# Editing a helical minibinder against a phage tail assembly chaperone

A methionine on one of the target's helices lies among the hydrophobic side chains of the starting binder, with an aspartate as its immediate neighbour. Oily and charged surfaces thus meet side by side on this protein, the phage tail assembly chaperone protein (E, or 41 or 14) from Pseudomonadota. The sequence used may be just one domain of it.

Target: MNNNDMPTIELDYPIIRGTGDKAKEIKEFTLRRPMGGDLRGQSLIDISMAKVDALAVVLPRISNPVIHEHEVKNMDAADLMDVGLTIASFFTKAKHQLQAETAAIPTV

Starting binder, 78 residues in three helices: SEAREDVLKFKDSLVEFIRRATAREISEEKVGRIELGIALFLTEYRKVEAENPGDPALEAAYREWEEAARDFRAARAQ

Here is the predicted structure of the unmutated complex.
Amino acid sequence: MNNNDMPTIELDYPIIRGTGDKAKEIKEFTLRRPMGGDLRGQSLIDISMAKVDALAVVLPRISNPVIHEHEVKNMDAADLMDVGLTIASFFTKAKHQLQAETAAIPTV
Amino acid sequence: SEAREDVLKFKDSLVEFIRRATAREISEEKVGRIELGIALFLTEYRKVEAENPGDPALEAAYREWEEAARDFRAARAQ
């Protein structure tokens, strides 16, 4: 049984929501596994490479709490990379194949 | 051409992500995704390299990626 169906993204650079004394930090959010409708209009490769325009469409659809398009566009690049790779990790078959192909190459 | 530029931009972001991981500037939870990123670059690189043989920017990107991956793995082996 897999308990981690909704991985957590811990932001290195929290999202600030609101202004003044009522401003709040979003320090983390969870992702659910994307379904076909969540990916509509976007390529999985673009998402996996953390392209900001692709993530700005998909992340609001699958994040909890919802991360809005304008917040994605202002997210730190390392946090975006983390999101893209986390989404890619839902697709286990591709993950195993990719890792097997580089196990011997980059250590030379 | 668009795929080539996408791979070059991905390299920049990925190499920086890996360097921060190597320097322990990101959480250990994120470190578990580094090997997937290393593998993903190689897969997409091969597609664009085949369409752009001998491209100096792609060759430089490969060397940067290779160095970052090697340094990360060496740091984790200690």
């Amino acid at each position: 049984m897999n308990n981690n169906d909704m991985p957590t993204i811990e932001l290195d650079y929290p999202i600030i929501r609101g202004t003044g004394d009522k401003a709040k930090e979003i320090k983390e959010f969870t992702l659910r596994r994307p379904m076909g409708g969540d990916l509509r209009g976007q390529s999985l490769i673009d998402i996996s490479m953390a392209k900001v325009d692709a993530l700005a469409v998909v992340l609001p659809r699958i994040s909890n709490p919802v991360i809005h398009e304008h917040e994605v566009k202002n997210m730190d690049a390392a946090d975006l990379m983390d999101v893209g790779l986390t989404i890619a990790s839902f697709f286990t078959k591709a993950k195993h194949q990719l890792q097997a192909e580089t196990a011997a190459i980059p250590t030379v | 051409s668009e795929a080539r530029e996408d791979v070059l931009k991905f390299k920049d972001s990925l190499v920086e992500f890996i360097r921060r991981a190597t320097a322990r500037e990101i959480s250990e939870e994120k470190v578990g995704r580094i090997e997937l990123g290393i593998a993903l670059f190689l897969t997409e690189y091969r597609k664009v390299e085949a369409e752009n043989p001998g491209d100096p920017a792609l060759e430089a990107a490969y060397r940067e990626w290779e160095e970052a991956a090697r340094d990360f793995r060496a740091a984790r082996a200690q």

Nothing here is measured: the structures and all effects on binding are a model's predictions.

That methionine is the target's M81, and the binder's F10, L14 and F17 meet it from helix 1. From helix 2, the binder's K30 and R33 pair with the neighbouring aspartate, D82, while its L36 and L40 lie against the target's S89 and S48, respectively. Each mutant is built from and compared with the reference, the best design so far, which is initially the starting binder. Edits always refer to binder residues.

## S13N and L14P

The S13N, L14P mutant comes out far behind in the prediction. In the reference, the binder's S13 grazes the target's M81 and L14 rests against it. The mutant cannot be placed reliably on the target, so there are no new contacts to read. Proline lacks the backbone NH that a helix uses for hydrogen bonding, making a disrupted helix 1 the likely cause, although the two edits are not tested separately.

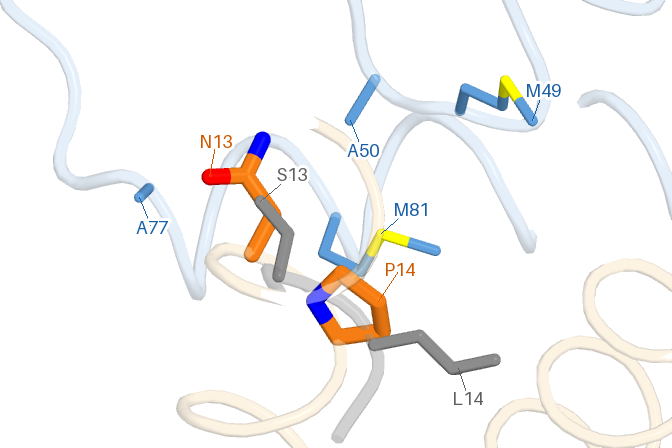
S13N and L14P near the target's M49, A77 and M81, with old side chains in gray, new ones in orange and target residues in blue. Each close-up shows one of several predicted models, with close polar atoms joined by dashes; the discussion ignores those that don't recur across predictions.

## S13A and E29H

Combining S13A with E29H leaves the ranking about where it was. Alanine brushes the target's M81 as lightly as serine does. In helix 2, the binder's E29 sits near the target's E10, a pairing of negative charges, whereas histidine hydrogen-bonds to the backbone of the target's T8. The exchange looks favorable on paper, but the pair brings no net gain and is not kept.

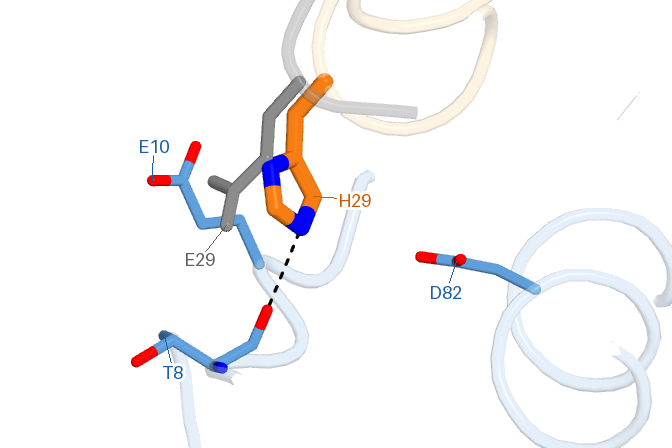
E29H with the target's T8, E10 and D82.

## L40A

L40A is predicted to impair binding severely. The helix 2 leucine lies against the target's S48, and alanine is too short to keep any lasting contact. Nearby, the binder's L36 loses the target's S89, and its E44 loses the target's I45. This spread suggests that a bulky side chain at position 40 helps seat the surrounding stretch of helix.

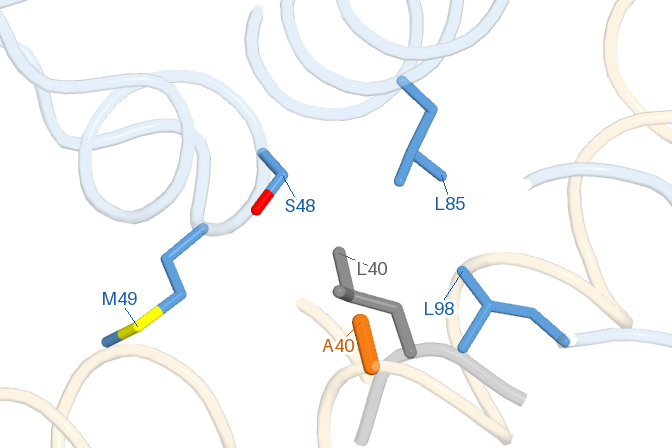
L40A with the target's S48, M49, L85 and L98.

## L40I and R73A

With L40I and R73A together, the prediction is essentially unchanged. Isoleucine keeps the contact with the target's S48, consistent with a need for hydrophobic bulk that either side chain can meet. In helix 3, the binder's R73 hydrogen-bonds to the backbone of the target's T102 and leans on P106 and T107; alanine only skims the target's I105 and P106. The binder's I38 gains the target's I105, while its L36 loses the target's K95. Gains and losses may cancel, and the reference stays.

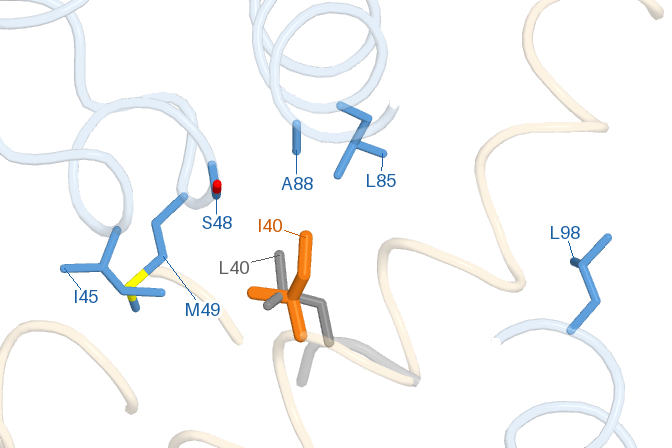
L40I with the target's I45, S48, M49, L85, A88 and L98.

## L14Y and L40A

The mutant carrying L14Y and L40A ranks far lower. The original leucines touch the target's M81 and S48, respectively, but no dependable binding arrangement emerges once both are replaced. Since L40A is already very damaging alone, this says little about tyrosine at position 14.

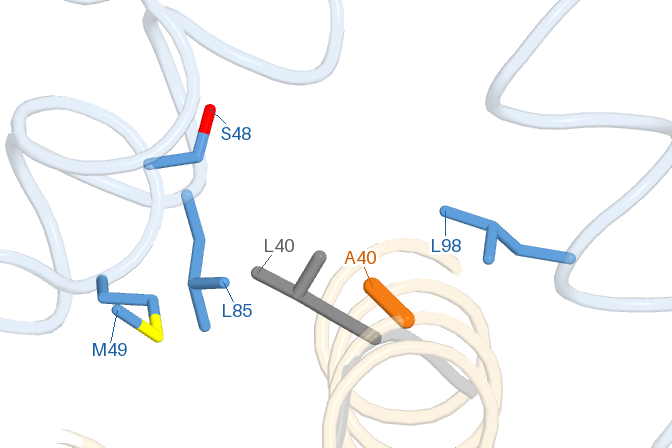
L40A, with the mutant laid onto the earlier design's pose, beside the target's S48, M49, L85 and L98.

## R73Q

R73Q comes out behind in the prediction. Glutamine keeps none of the arginine's contacts with the target's T102, P106 and T107, and the binder's E44 also parts from the target's I45. It is tempting to call the arginine essential, yet R73A is tolerated alongside L40I. Compensation in that mutant is possible, but the contacts do not settle the difference.

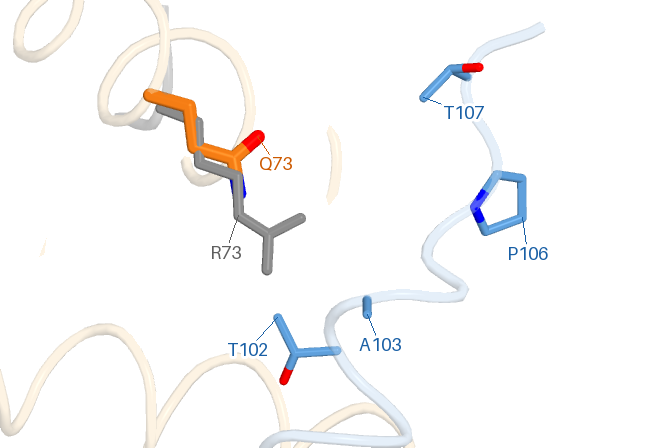
R73Q with the target's T102, A103, P106 and T107.

## E29G

E29G is predicted to improve binding, and the mutant becomes the reference. Glycine makes no lasting contact with the target, but the glutamate's negative charge near the target's E10 is gone. Farther away, the binder's R73 gains a hydrogen bond to the target's T102, and its L36 loses the target's K95.

Relief of repulsion is plausibly part of the gain. However, histidine also removes that charge, without benefit when paired with S13A, so glycine's small size or flexibility may matter too.

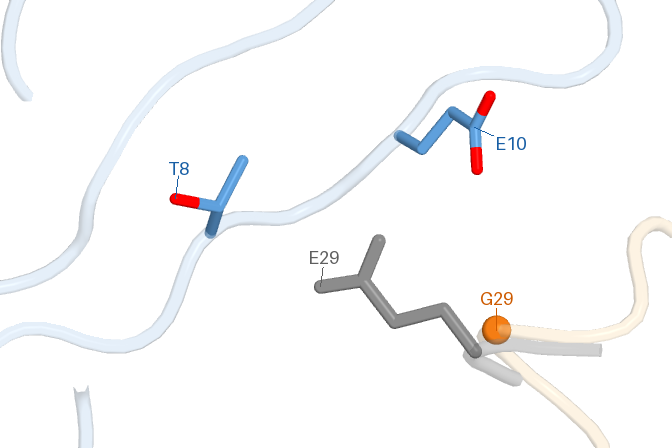
E29G with the target's T8 and E10.

## Y45F

Y45F makes no appreciable difference to the ranking. The edit removes a hydroxyl from a helix 2 residue that does not engage the target in either form. Elsewhere, the binder's A39 picks up the target's Q99 and its R70 lets go of the target's T107. Tyrosine stays.

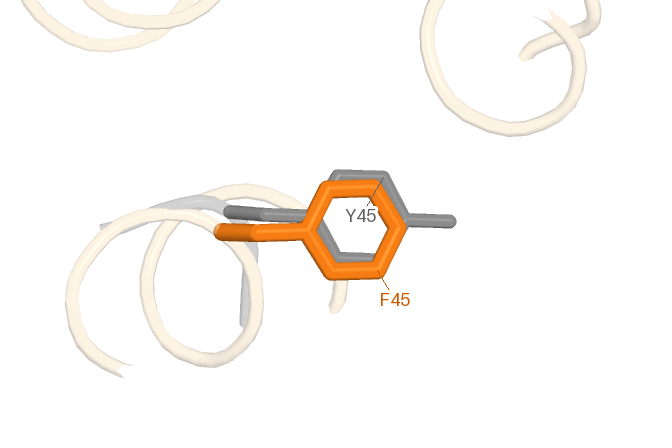
Y45F, with no target residue close enough to draw.

## L14I and L40I

The double edit L14I, L40I comes out level in the prediction. In the current reference, the binder's L14 only grazes the target's M81, and isoleucine sits against it more fully. Position 40 still meets the target's S48, while the binder's K30 loses its close fit against the target's D12. Both positions seem to accept a similarly sized hydrophobe with different branching, but neither edit is kept.

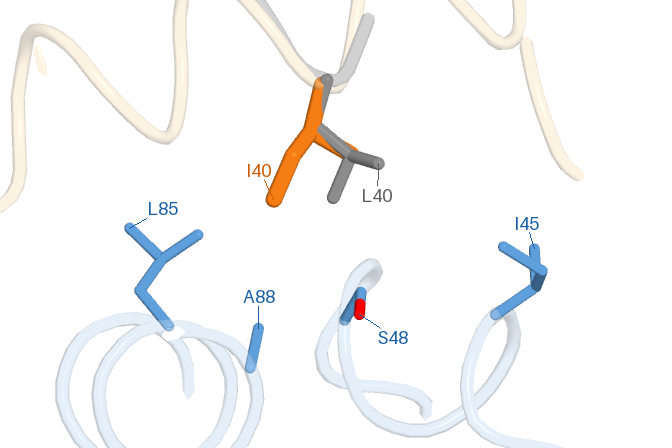
L40I with the target's I45, S48, L85 and A88.

## N52H

N52H ranks about the same as the reference. This loop position stays clear of the target as either asparagine or histidine. The binder's D6 and L36 settle against the target's K51 and K95, respectively, a reminder that contacts can appear far from an edit without improving the design. The edit is dropped.

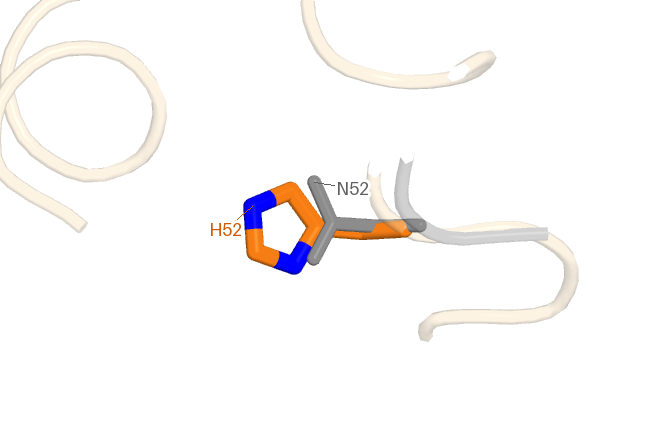
N52H, with no target residue near enough to be shown.

## V7L and S13G

Together, V7L and S13G rank lower. Before and after, position 7 just brushes the target's M49 and position 13 its M81, and the binder's D6 even gains contact with the target's K51. The contacts therefore do not explain the loss. Glycine may loosen the middle of helix 1, or the larger leucine may fit poorly, but neither edit is isolated.

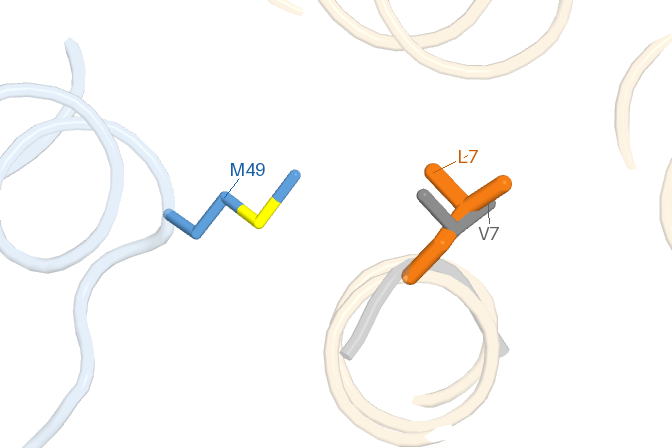
V7L beside the target's M49.

## E44L and E49S

The E44L, E49S mutant comes out ahead in the prediction and takes over as the reference, retaining E29G. In helix 2, the binder's E44 lies against the target's I45 and M49, an oily setting for a carboxylate. Leucine keeps only the M49 contact but is a better chemical match. The binder's position 49 has no lasting target contact as glutamate or serine.

Helix 1 adjusts too: the binder's D6, L14 and F17 gain contact with the target's K51, M81 and D82, respectively, and D6 is no longer near the target's negatively charged D46. The binder's S27 gives up its hydrogen bonds to the target's D12. E44L is the more obvious explanation, but the gain belongs to the pair.

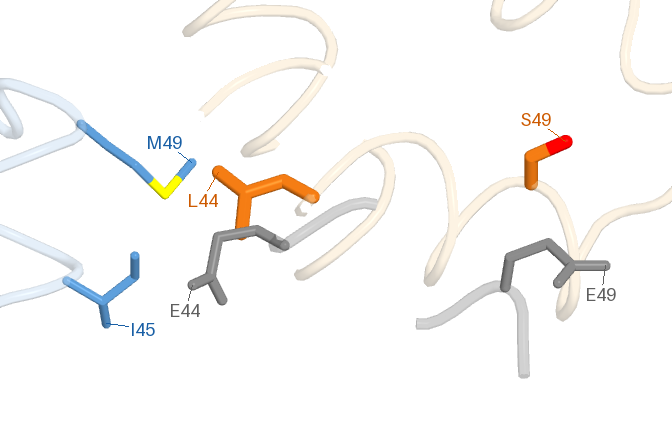
E44L and E49S, shown with the target's I45 and M49.

## L14A and L36A

L14A with L36A is predicted to impair binding greatly. The binder's L14 rests on the target's M81, and its L36 spans the target's A88, S89 and K95. Alanine scarcely reaches M81 from position 14 and holds nothing from position 36.

The binder moves on the target, its K30 gaining a salt bridge to the target's D12 and its R33 a closer fit to the target's D82. These apparently cannot make up for lost hydrophobic bulk on both helices, though each leucine's share is unknown.

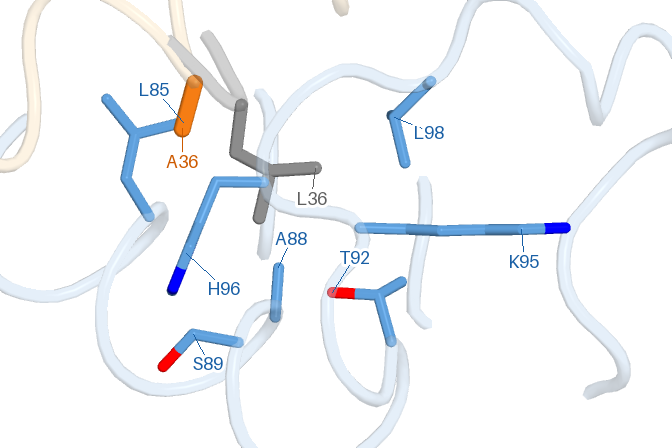
L36A with the target's L85, A88, S89, T92, K95 and L98.

## E59T and R76Q

Predicted binding holds steady with E59T and R76Q. Both positions are in helix 3 and make no lasting target contact before or after, which probably explains why removing their charges matters so little. Neither edit is carried forward.

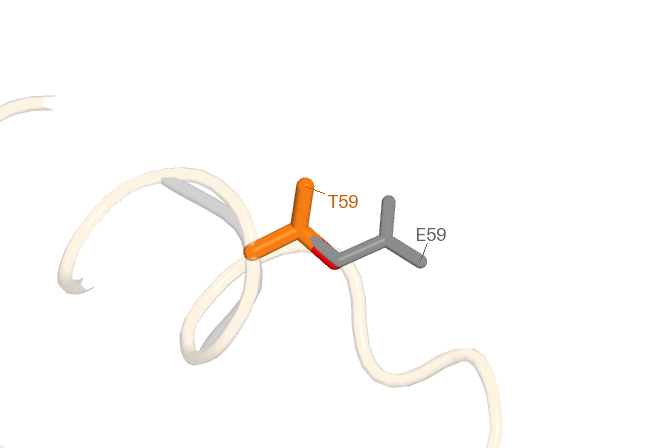
E59T, with the old binder laid onto the new pose and no target residue close enough to draw.

## F17Q

F17Q falls far behind in the prediction. The helix 1 phenylalanine covers the target's A78, M81, D82 and L85, whereas glutamine keeps only M81. A flexible, polar amide seems a poor substitute for a broad ring on this largely nonpolar patch. As a single edit, it is direct evidence that the prediction depends on this position.

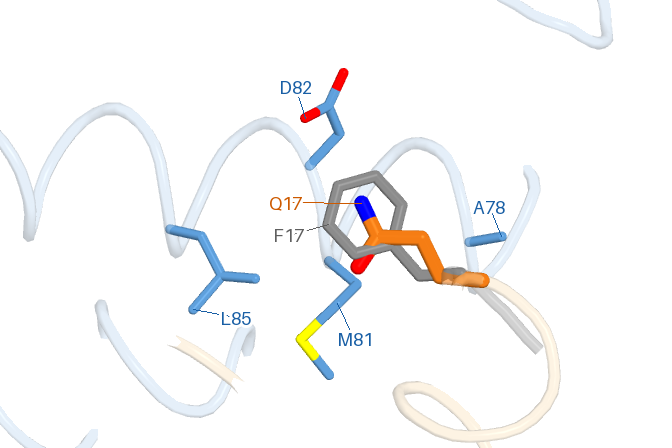
F17Q with the target's A78, M81, D82 and L85.

## L42Q

L42Q ranks roughly level with the reference. The helix 2 leucine touches the target's T102 and I105; glutamine holds neither, and the binder sits somewhat differently. This contact appears dispensable, perhaps because the new placement compensates for it. Leucine is retained.

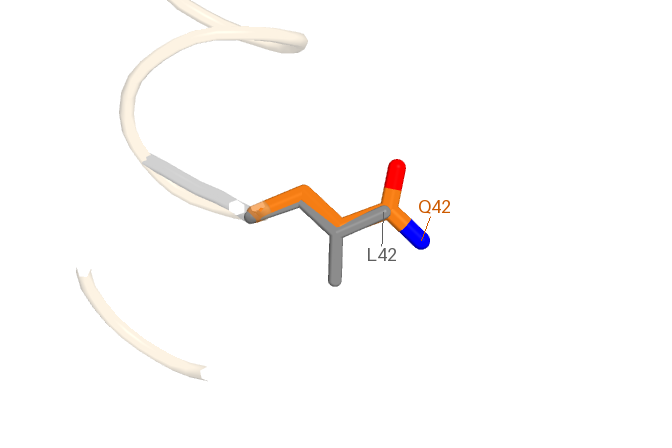
L42Q, with the old binder laid onto the new pose and no target residue near enough to show.

## A74E

A74E leaves predicted binding much as it is. Neither alanine nor glutamate at this helix 3 position engages the target, so the added charge presumably has little to attract or repel there. The reference stands.

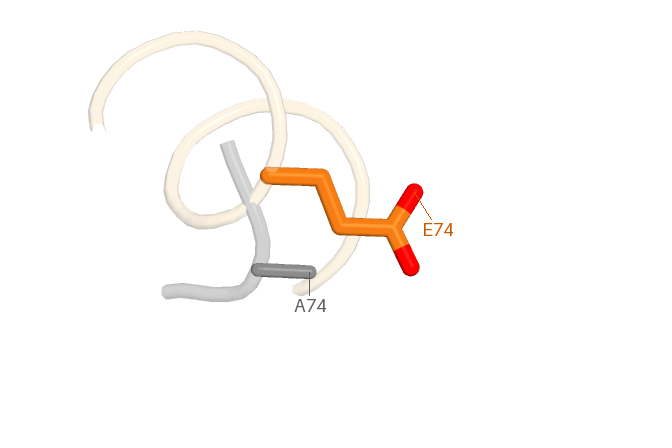
A74E, with no target residue close enough to be drawn.

## The final design and what the target wants

The best design carries E29G, E44L and E49S. It ranks far higher than the starting binder, and its interface is predicted with confidence.

Final binder: SEAREDVLKFKDSLVEFIRRATAREISEGKVGRIELGIALFLTLYRKVSAENPGDPALEAAYREWEEAARDFRAARAQ

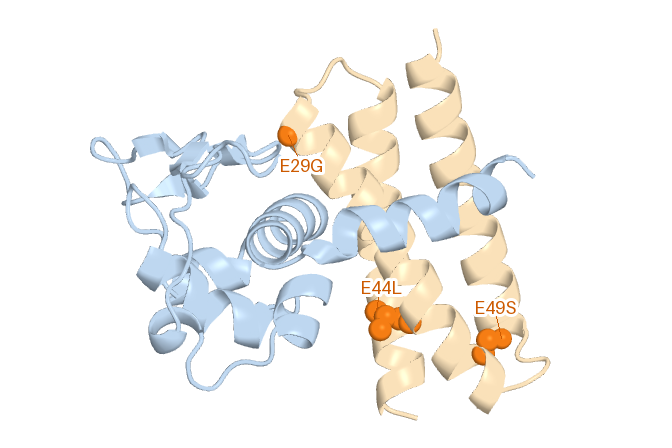
The final complex, with the target in pale blue, the binder in pale orange and side chains that differ from the start as orange spheres.

The predictions favor large hydrophobic side chains on helices 1 and 2. The clearest cases are the binder's F17, over the target's A78, M81, D82 and L85, and a leucine or isoleucine at position 40, against the target's S48. The binder's L14, on the target's M81, and L36, on its A88, S89 and K95, appear important as a pair, and isoleucine also serves at position 14. Leucine at position 44, against the target's M49, is favored in combination with E49S. Glycine is favored over glutamate at position 29, which starts out near the target's acidic E10.

Around this core, the modelled binder offers complementary charges: its R20 pairs with the target's D12 and D76, its R24 with D12, its R33 with D82, and its D6 with the target's K51. These positions are never edited, and neither is the binder's F10, on the target's M49 and M81, so their value is inferred from the structure alone.

The predictions tolerate the edits tried at binder positions 42, 45, 52, 59, 74 and 76, and give mixed evidence on position 73. They argue against trimming the central leucines to alanine, replacing F17 with a polar side chain such as glutamine and, less directly, putting proline or glycine in the middle of helix 1.